Shaping a minibinder against UPF0102 protein SMSP2_01165

How can a small protein cover oily side chains while accommodating the charges beside them? This site on UPF0102 protein SMSP2_01165, from Limihaloglobus sulfuriphilus, poses that problem by mixing leucines and aromatic rings with lysines and arginines.

Target sequence: MSLKTLESLVFKRKRDRPVLFKTTYKKLLSSTRVLGRWGERKAVKYLKGKGYSVLALNYRCKAGEIDAVMSTPEGVIVFVEVKSRRKEGLWRAVDAVTRKKQRKIAASAKFFKKRYKCTDLISRFDIVTVVLDEKKKPKITHYENAFYA

Starting binder, 69 residues: MKEDEDEFLVILLDLQQPGSDFDAVVADFKKFYKKFRKKAKTKKDKKKARQMKRIFNAVLKEMRKEAAQ

The predicted pose of the binder on its target:
């Protein structure tokens, strides 16, 4: 959705504006890209609320990518995979991260630890699921040690 | 700039979701807008900044009206 399209939806005639705002919200919810980025932002905010610190966001290397790299208050390095879903797809939102994806995340974590000279620090792999509900606050679930390298 | 447009759309999604904290979302937009304006060198970028601000303020106004009812 472009800014021009969004602007025309927002600034239509006054009598139509309440309906068009709900249409704008539904269009944003239908964008996999926007939903994914929104979920990542919510997950990071949630973990920061638990006392975690951000080390890197959207880390990319030749082996793959990691949605977020965080540290706990105790200094544990946490490699985070974020899964975002709308409520209507909830029964599919619990899909496990595939073994192939786990290997790519683990390889990327190895590159991160070498790049930033933290190979001897304790680390783990977590999953955060973010389920958006059109009628309720989003549901965030944090799975610590969700998989192993 | 595409990453910045996606960040703006995420902020708009936050604004419109049920139970949103309007003050927190306003703070997020102000921080985003300040960063975007610092990077906006061309007339096209500055026009986008004005568009984003107009859109955000209009949606915020409507969301506050709904919350007041």
């Amino acid at each position: 959705m472009s800014l021009k399209t969004l602007e025309s939806l927002v600034f239509k005639r006054k009598r139509d504006r309440p309906v068009l705002f709900k249409t704008t919200y539904k269009k944003l919810l239908s964008s996999t890209r926007v939903l994914g980025r929104w979920g990542e932002r919510k997950a990071v905010k949630y973990l920061k609320g638990k006392g975690y610190s951000v080390l890197a966001l959207n880390y990319r290397c030749k082996a793959g990518e990691i949605d977020a790299v965080m540290s706990t208050p105790e200094g544990v390095i946490v490699f985070v995979e974020v899964k975002s879903r709308r409520k209507e797809g909830l029964w599919r939102a619990v899909d496990a991260v595939t073994r192939k994806k786990q290997r790519k995340i683990a390889a990327s974590a190895k590159f991160f630890k070498k790049r930033y000279k933290c190979t001897d620090l304790i680390s783990r792999f977590d999953i955060v699921t973010v389920v958006l509900d059109e009628k309720k606050k989003p549901k965030i679930t944090h799975y610590e040690n969700a998989f192993y390298a | 700039m595409k990453e910045d447009e996606d960040e703006f759309l995420v902020i708009l999604l936050d604004l419109q979701q049920p139970g949103s904290d309007f003050d927190a979302v306003v703070a997020d937009f102000k921080k985003f807008y300040k960063k975007f304006r610092k990077k906006a060198k061309t007339k096209k970028d500055k026009k986008k900044a004005r568009q984003m601000k107009r859109i955000f303020n209009a949606v915020l106004k409507e969301m506050r009206k709904e919350a007041a009812q």

All structures and binding changes here come from computational modelling, not measurement. Each variant alters the working design, meaning the best so far. Residues belong to the binder unless marked as the target's.

1. What does p.Asp14Ile/p.Arg54Met do in helices 1 and 3? Prediction: it ranks far worse. Asp14 originally hydrogen-bonds to target Trp38 and forms salt bridges with target Arg41 and Lys42, while Arg54 pairs with target Glu7. Removing both charges may be costly, but the variant cannot be placed reliably, so its contacts are unknown.

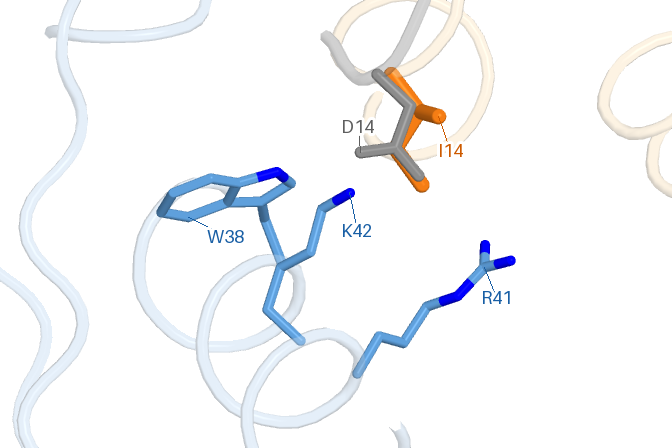
Replacement p.Asp14Ile (old side chain gray, new orange) with target Trp38, Arg41 and Lys42 (blue). These views use one predicted model apiece and draw its polar contacts as dashes; the description keeps to bonds found in a majority of the models.

2. How does p.Met52Ile/p.Arg54Phe fare in helix 3? Prediction: the effect is negative. Position 52 still touches target Leu3, and position 54 target Phe11, but phenylalanine cannot pair with target Glu7. Ala58 and Val59 also lose contacts, suggesting that the helix fits less closely.

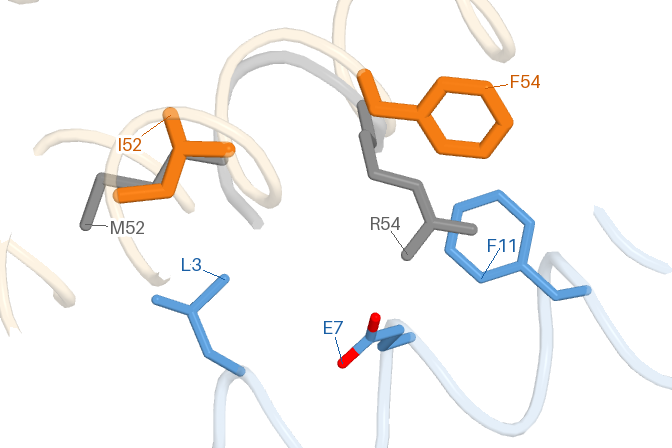
Replacements p.Met52Ile/p.Arg54Phe with target Leu3, Glu7 and Phe11.

3. What follows from p.Gln17Asp, in the loop after helix 1? Prediction: it ranks worse. Packing against target Pro138 gives way to hydrogen bonds with target Tyr25 and Trp38 and a salt bridge with target Lys42. Asp14 meanwhile loses its hydrogen bond. The new bonds may not repay the cost of stripping water from a carboxylate.

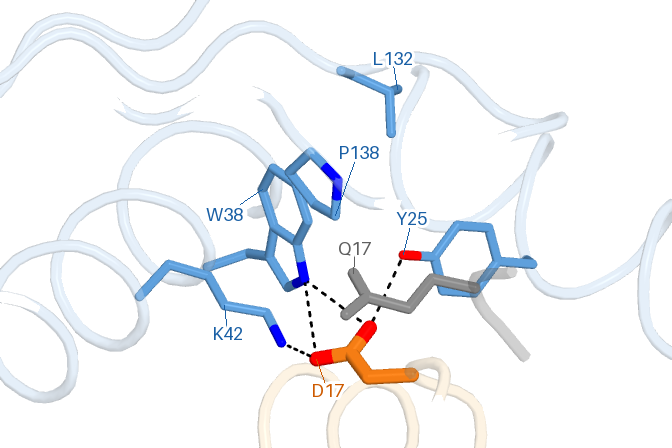
Replacement p.Gln17Asp with target Tyr25, Trp38, Lys42 and Pro138.

4. What about p.Leu9Tyr in helix 1? Prediction: the ranking barely moves. Tyrosine keeps leucine's contacts with target Leu28 and Val34, adds packing, and hydrogen-bonds to the backbone of target Met1 and Leu3. The extra contacts bring no evident advantage.

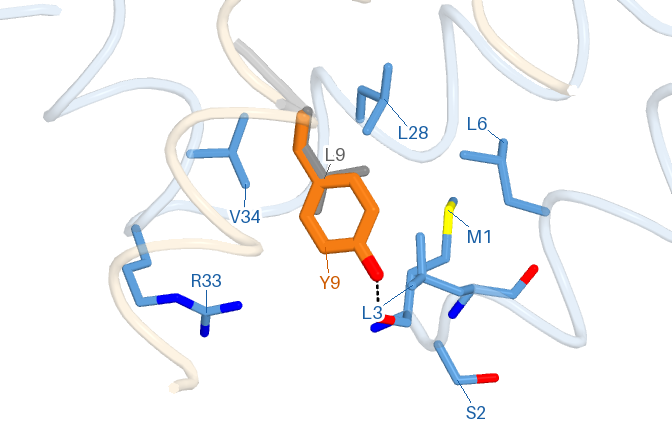
Replacement p.Leu9Tyr with target Met1, Leu3, Leu28 and Val34.

5. How does helix 1 respond to p.Leu13Ala/p.Gln16Lys? Prediction: the effect is roughly neutral. Alanine loses leucine's contact with target Trp38, while lysine stays against target Tyr25 and adds hydrogen bonds to the backbone of target Leu20 and Thr23. A loss and a gain may cancel.

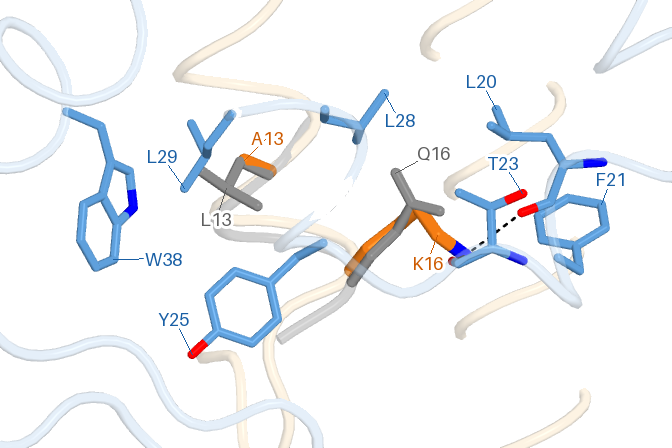
Replacements p.Leu13Ala/p.Gln16Lys with target Leu20, Thr23, Tyr25 and Trp38.

6. What does p.Gln16Met/p.Ala24Glu do in helices 1 and 2? Prediction: it ranks better and becomes the working design. Where glutamine touches only target Tyr25, the flexible, nonpolar methionine also lies against target Phe21 and Thr24. Ala24 has no steady partner, whereas Glu24 forms a salt bridge with target Lys45. Either replacement, or both, could explain the gain.

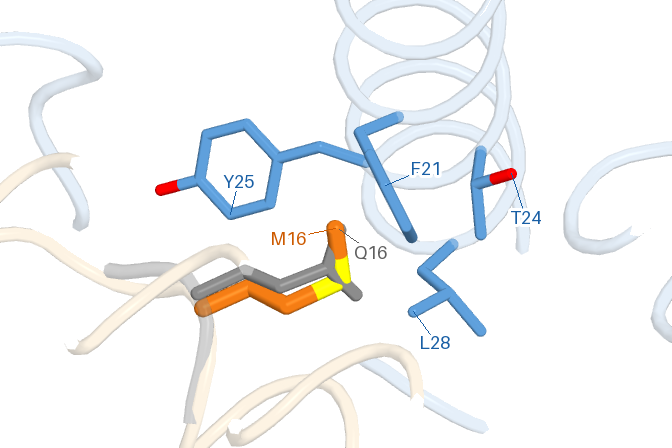
Replacement p.Gln16Met with target Phe21, Thr24 and Tyr25.

7. What happens when p.Arg54Asp reverses a charge in helix 3? Prediction: it ranks about the same. The salt bridge to target Glu7 disappears, while contact with target Phe11 remains. That bridge seems dispensable, so its loss alone is unlikely to explain variant 2.

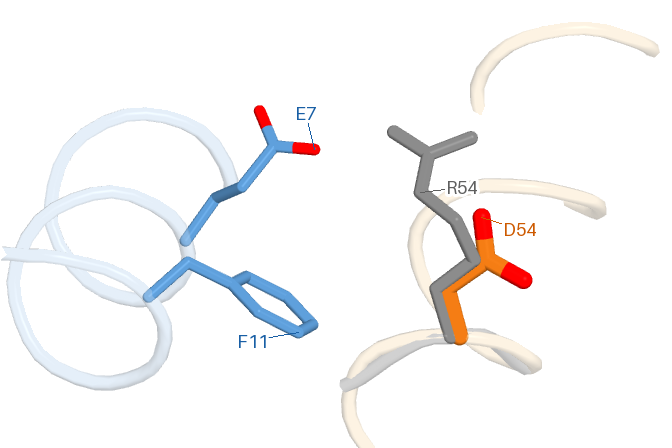
Replacement p.Arg54Asp with target Glu7 and Phe11.

8. How does p.Leu12Val fare in helix 1? Prediction: little changes. Valine touches target Leu6 as leucine does, suggesting that a smaller hydrophobic group can serve here.

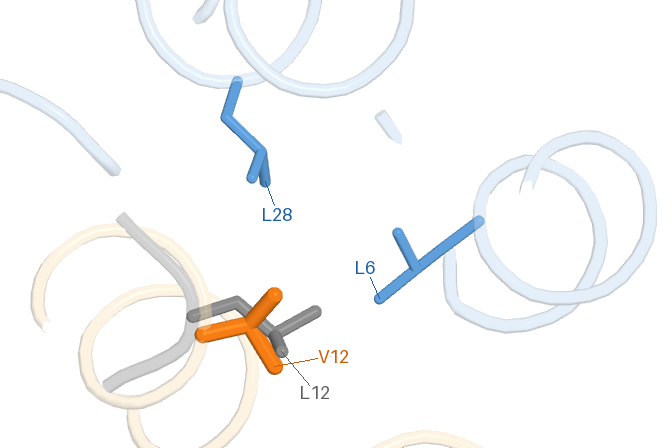
Replacement p.Leu12Val with target Leu6 and Leu28.

9. What follows from p.Arg54Lys in helix 3? Prediction: the effect is essentially neutral. Lysine preserves the positive charge, the pairing with target Glu7 and the contact with target Phe11.

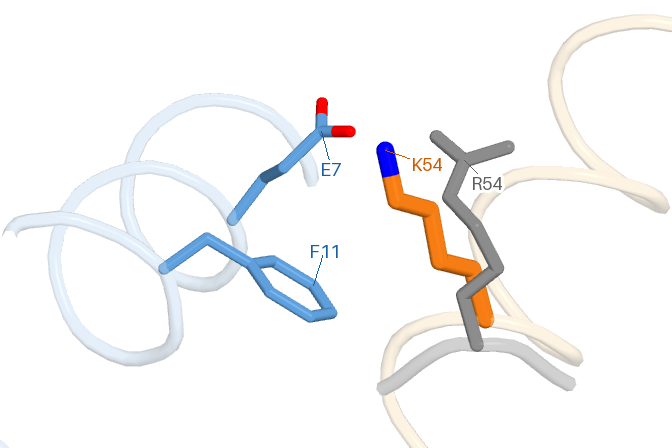
Replacement p.Arg54Lys with target Glu7 and Phe11.

10. What does p.Gln17Ile do in the loop? Prediction: it is expected to stabilize the complex, and joins the working design. Isoleucine keeps glutamine's contact with target Pro138 and adds target Tyr25, Trp38 and Leu132. Together with aspartate's poorer result, this suggests that the patch prefers nonpolar packing to added polar bonds.

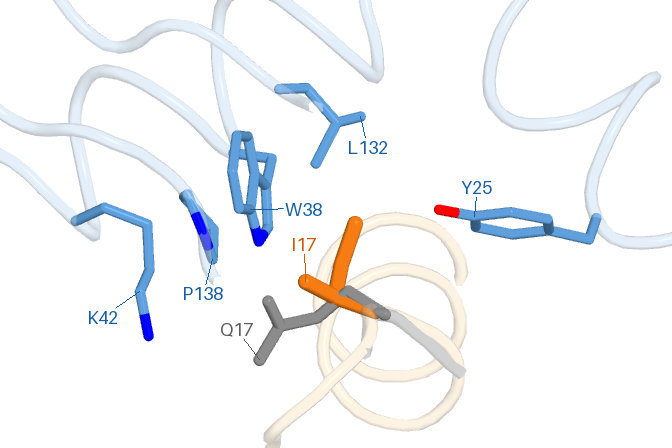
Replacement p.Gln17Ile with target Tyr25, Trp38, Leu132 and Pro138.

11. What about p.Asp14His/p.Ala58Gln in helices 1 and 3? Prediction: the effect is strongly negative. Histidine still rests against target Trp38, but loses aspartate's hydrogen bond to it and the salt bridge to target Lys42. Gln58 touches target Val10 as well as alanine's partner, target Phe11. As in variant 1, losing Asp14 is a plausible cause, though neither variant isolates it.

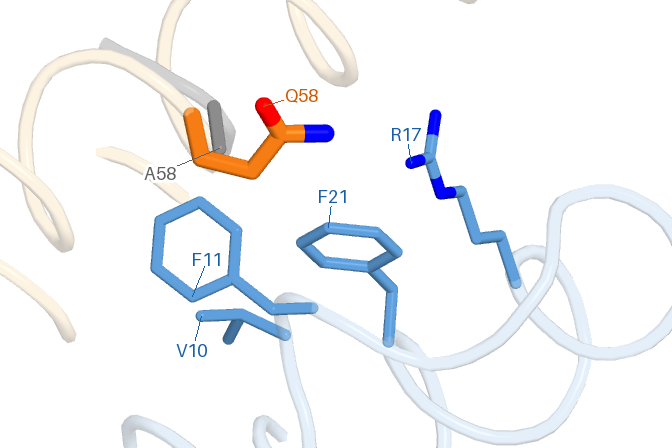
Replacement p.Ala58Gln with target Val10 and Phe11.

12. How does helix 3 respond to p.Gln51Arg? Prediction: it ranks about level with the working design. A hydrogen bond to target Glu7 becomes a salt bridge, again suggesting that charge pairing there adds little.

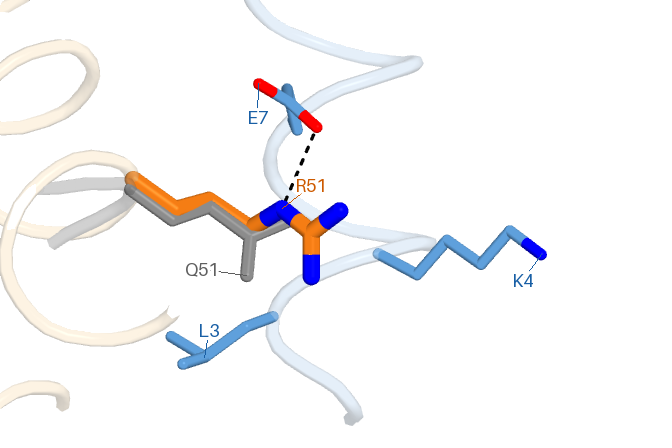
Replacement p.Gln51Arg with target Leu3, Lys4 and Glu7.

13. What comes of p.Ile11Tyr/p.Val59Gly in helices 1 and 3? Prediction: there is no clear change. Tyrosine lies against and hydrogen-bonds to target Arg41, which isoleucine only grazes. Glycine gives up valine's contact with target Val10 and scarcely reaches target Phe21. These effects may offset each other.

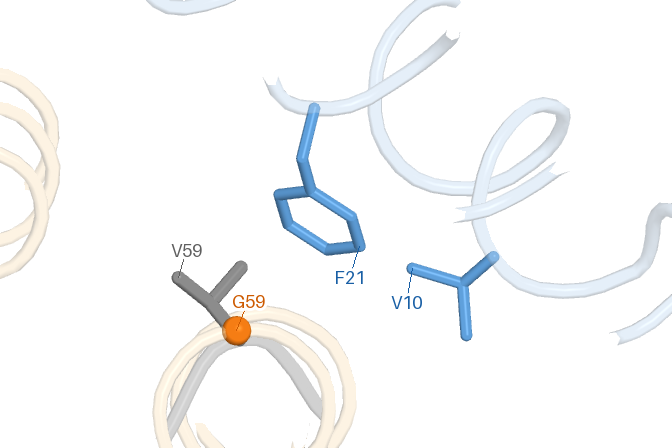
Replacement p.Val59Gly with target Val10 and Phe21.

14. What does p.Leu9Ile do in helix 1? Prediction: it is expected to destabilize the complex greatly. Both isomers touch target Leu28 and Val34, but Val10, Leu12 and Leu13 each lose a contact with that patch. Branching nearer the backbone may disturb the fit, although the contacts do not fully explain so large a drop.

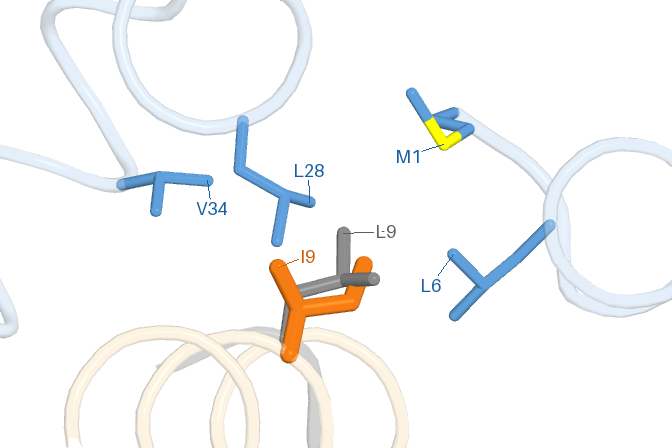
Replacement p.Leu9Ile with target Leu28 and Val34.

15. How does p.Glu5Asp/p.Leu13Val fare in helix 1? Prediction: it ranks worse. Either acid at position 5 merely brushes target Leu3, while valine loses leucine's reach to target Tyr25 and Val34. Alanine at position 13 is tolerated alongside Lys16 in variant 5, so valine's branching may matter as well as its size.

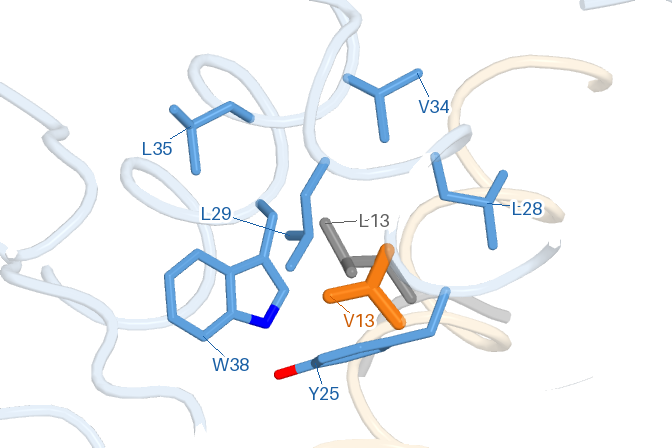
Replacement p.Leu13Val with target Tyr25, Leu28, Val34 and Trp38.

16. What follows from p.Glu5Asp/p.Leu12Thr in the same helix? Prediction: the effect is large and negative. The binder adopts a different pose, in which position 5 loses its faint contact and threonine lacks leucine's packing against target Leu6 and Leu28. A hydroxyl may suit this oily patch poorly, but the two replacements cannot be separated.

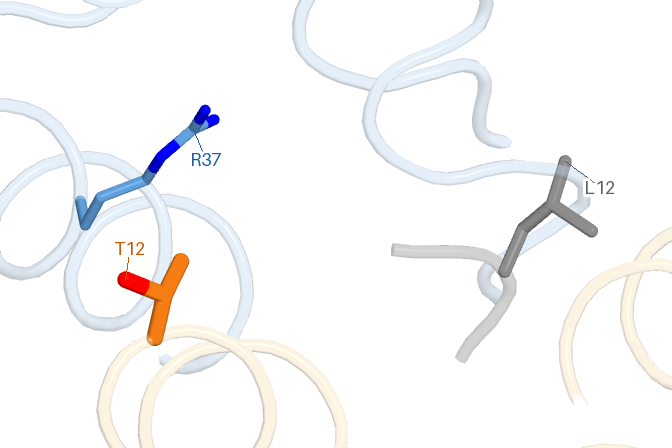
Replacement p.Leu12Thr with target Arg37, the old binder overlaid on the new pose.

The best design overall is variant 10, which carries p.Gln16Met/p.Gln17Ile/p.Ala24Glu. It ranks far better than the start, and its interface is confidently predicted.

Final sequence: MKEDEDEFLVILLDLMIPGSDFDEVVADFKKFYKKFRKKAKTKKDKKKARQMKRIFNAVLKEMRKEAAQ

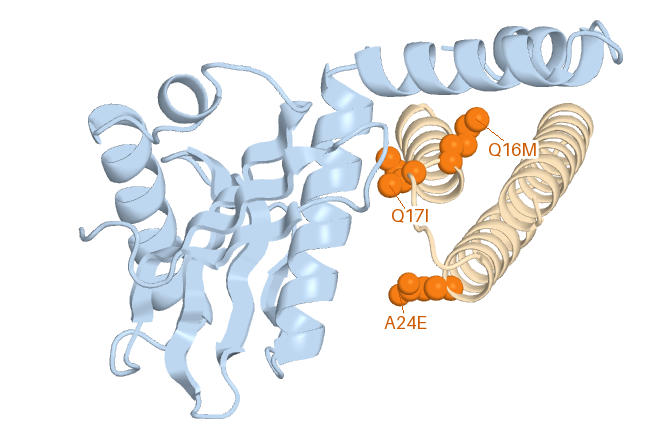
The final complex, target pale blue and binder pale orange, with side chains that differ from the start as orange spheres.

What does this target want from a binder? The predictions favor a hydrophobic face on helix 1, with Leu9, Val10, Leu12 and Leu13 covering target Leu6, Leu28, Val34 and Trp38. Nonpolar side chains extend that face around target Tyr25: isoleucine at 17 and, less certainly, methionine at 16. Acids at 6, 14, 24 and 28 meet target Arg33, Lys42, Lys45 and Arg41, respectively. Helix 3 adds packing through Met52, Ile55, Ala58 and Val59, while charge at 51 and 54 appears to matter little.

The predictions disfavor isoleucine at 9 and aspartate at 17. On the weaker evidence of paired replacements, they also argue against removing Asp14, placing threonine at 12 or valine at 13, and combining isoleucine at 52 with phenylalanine at 54.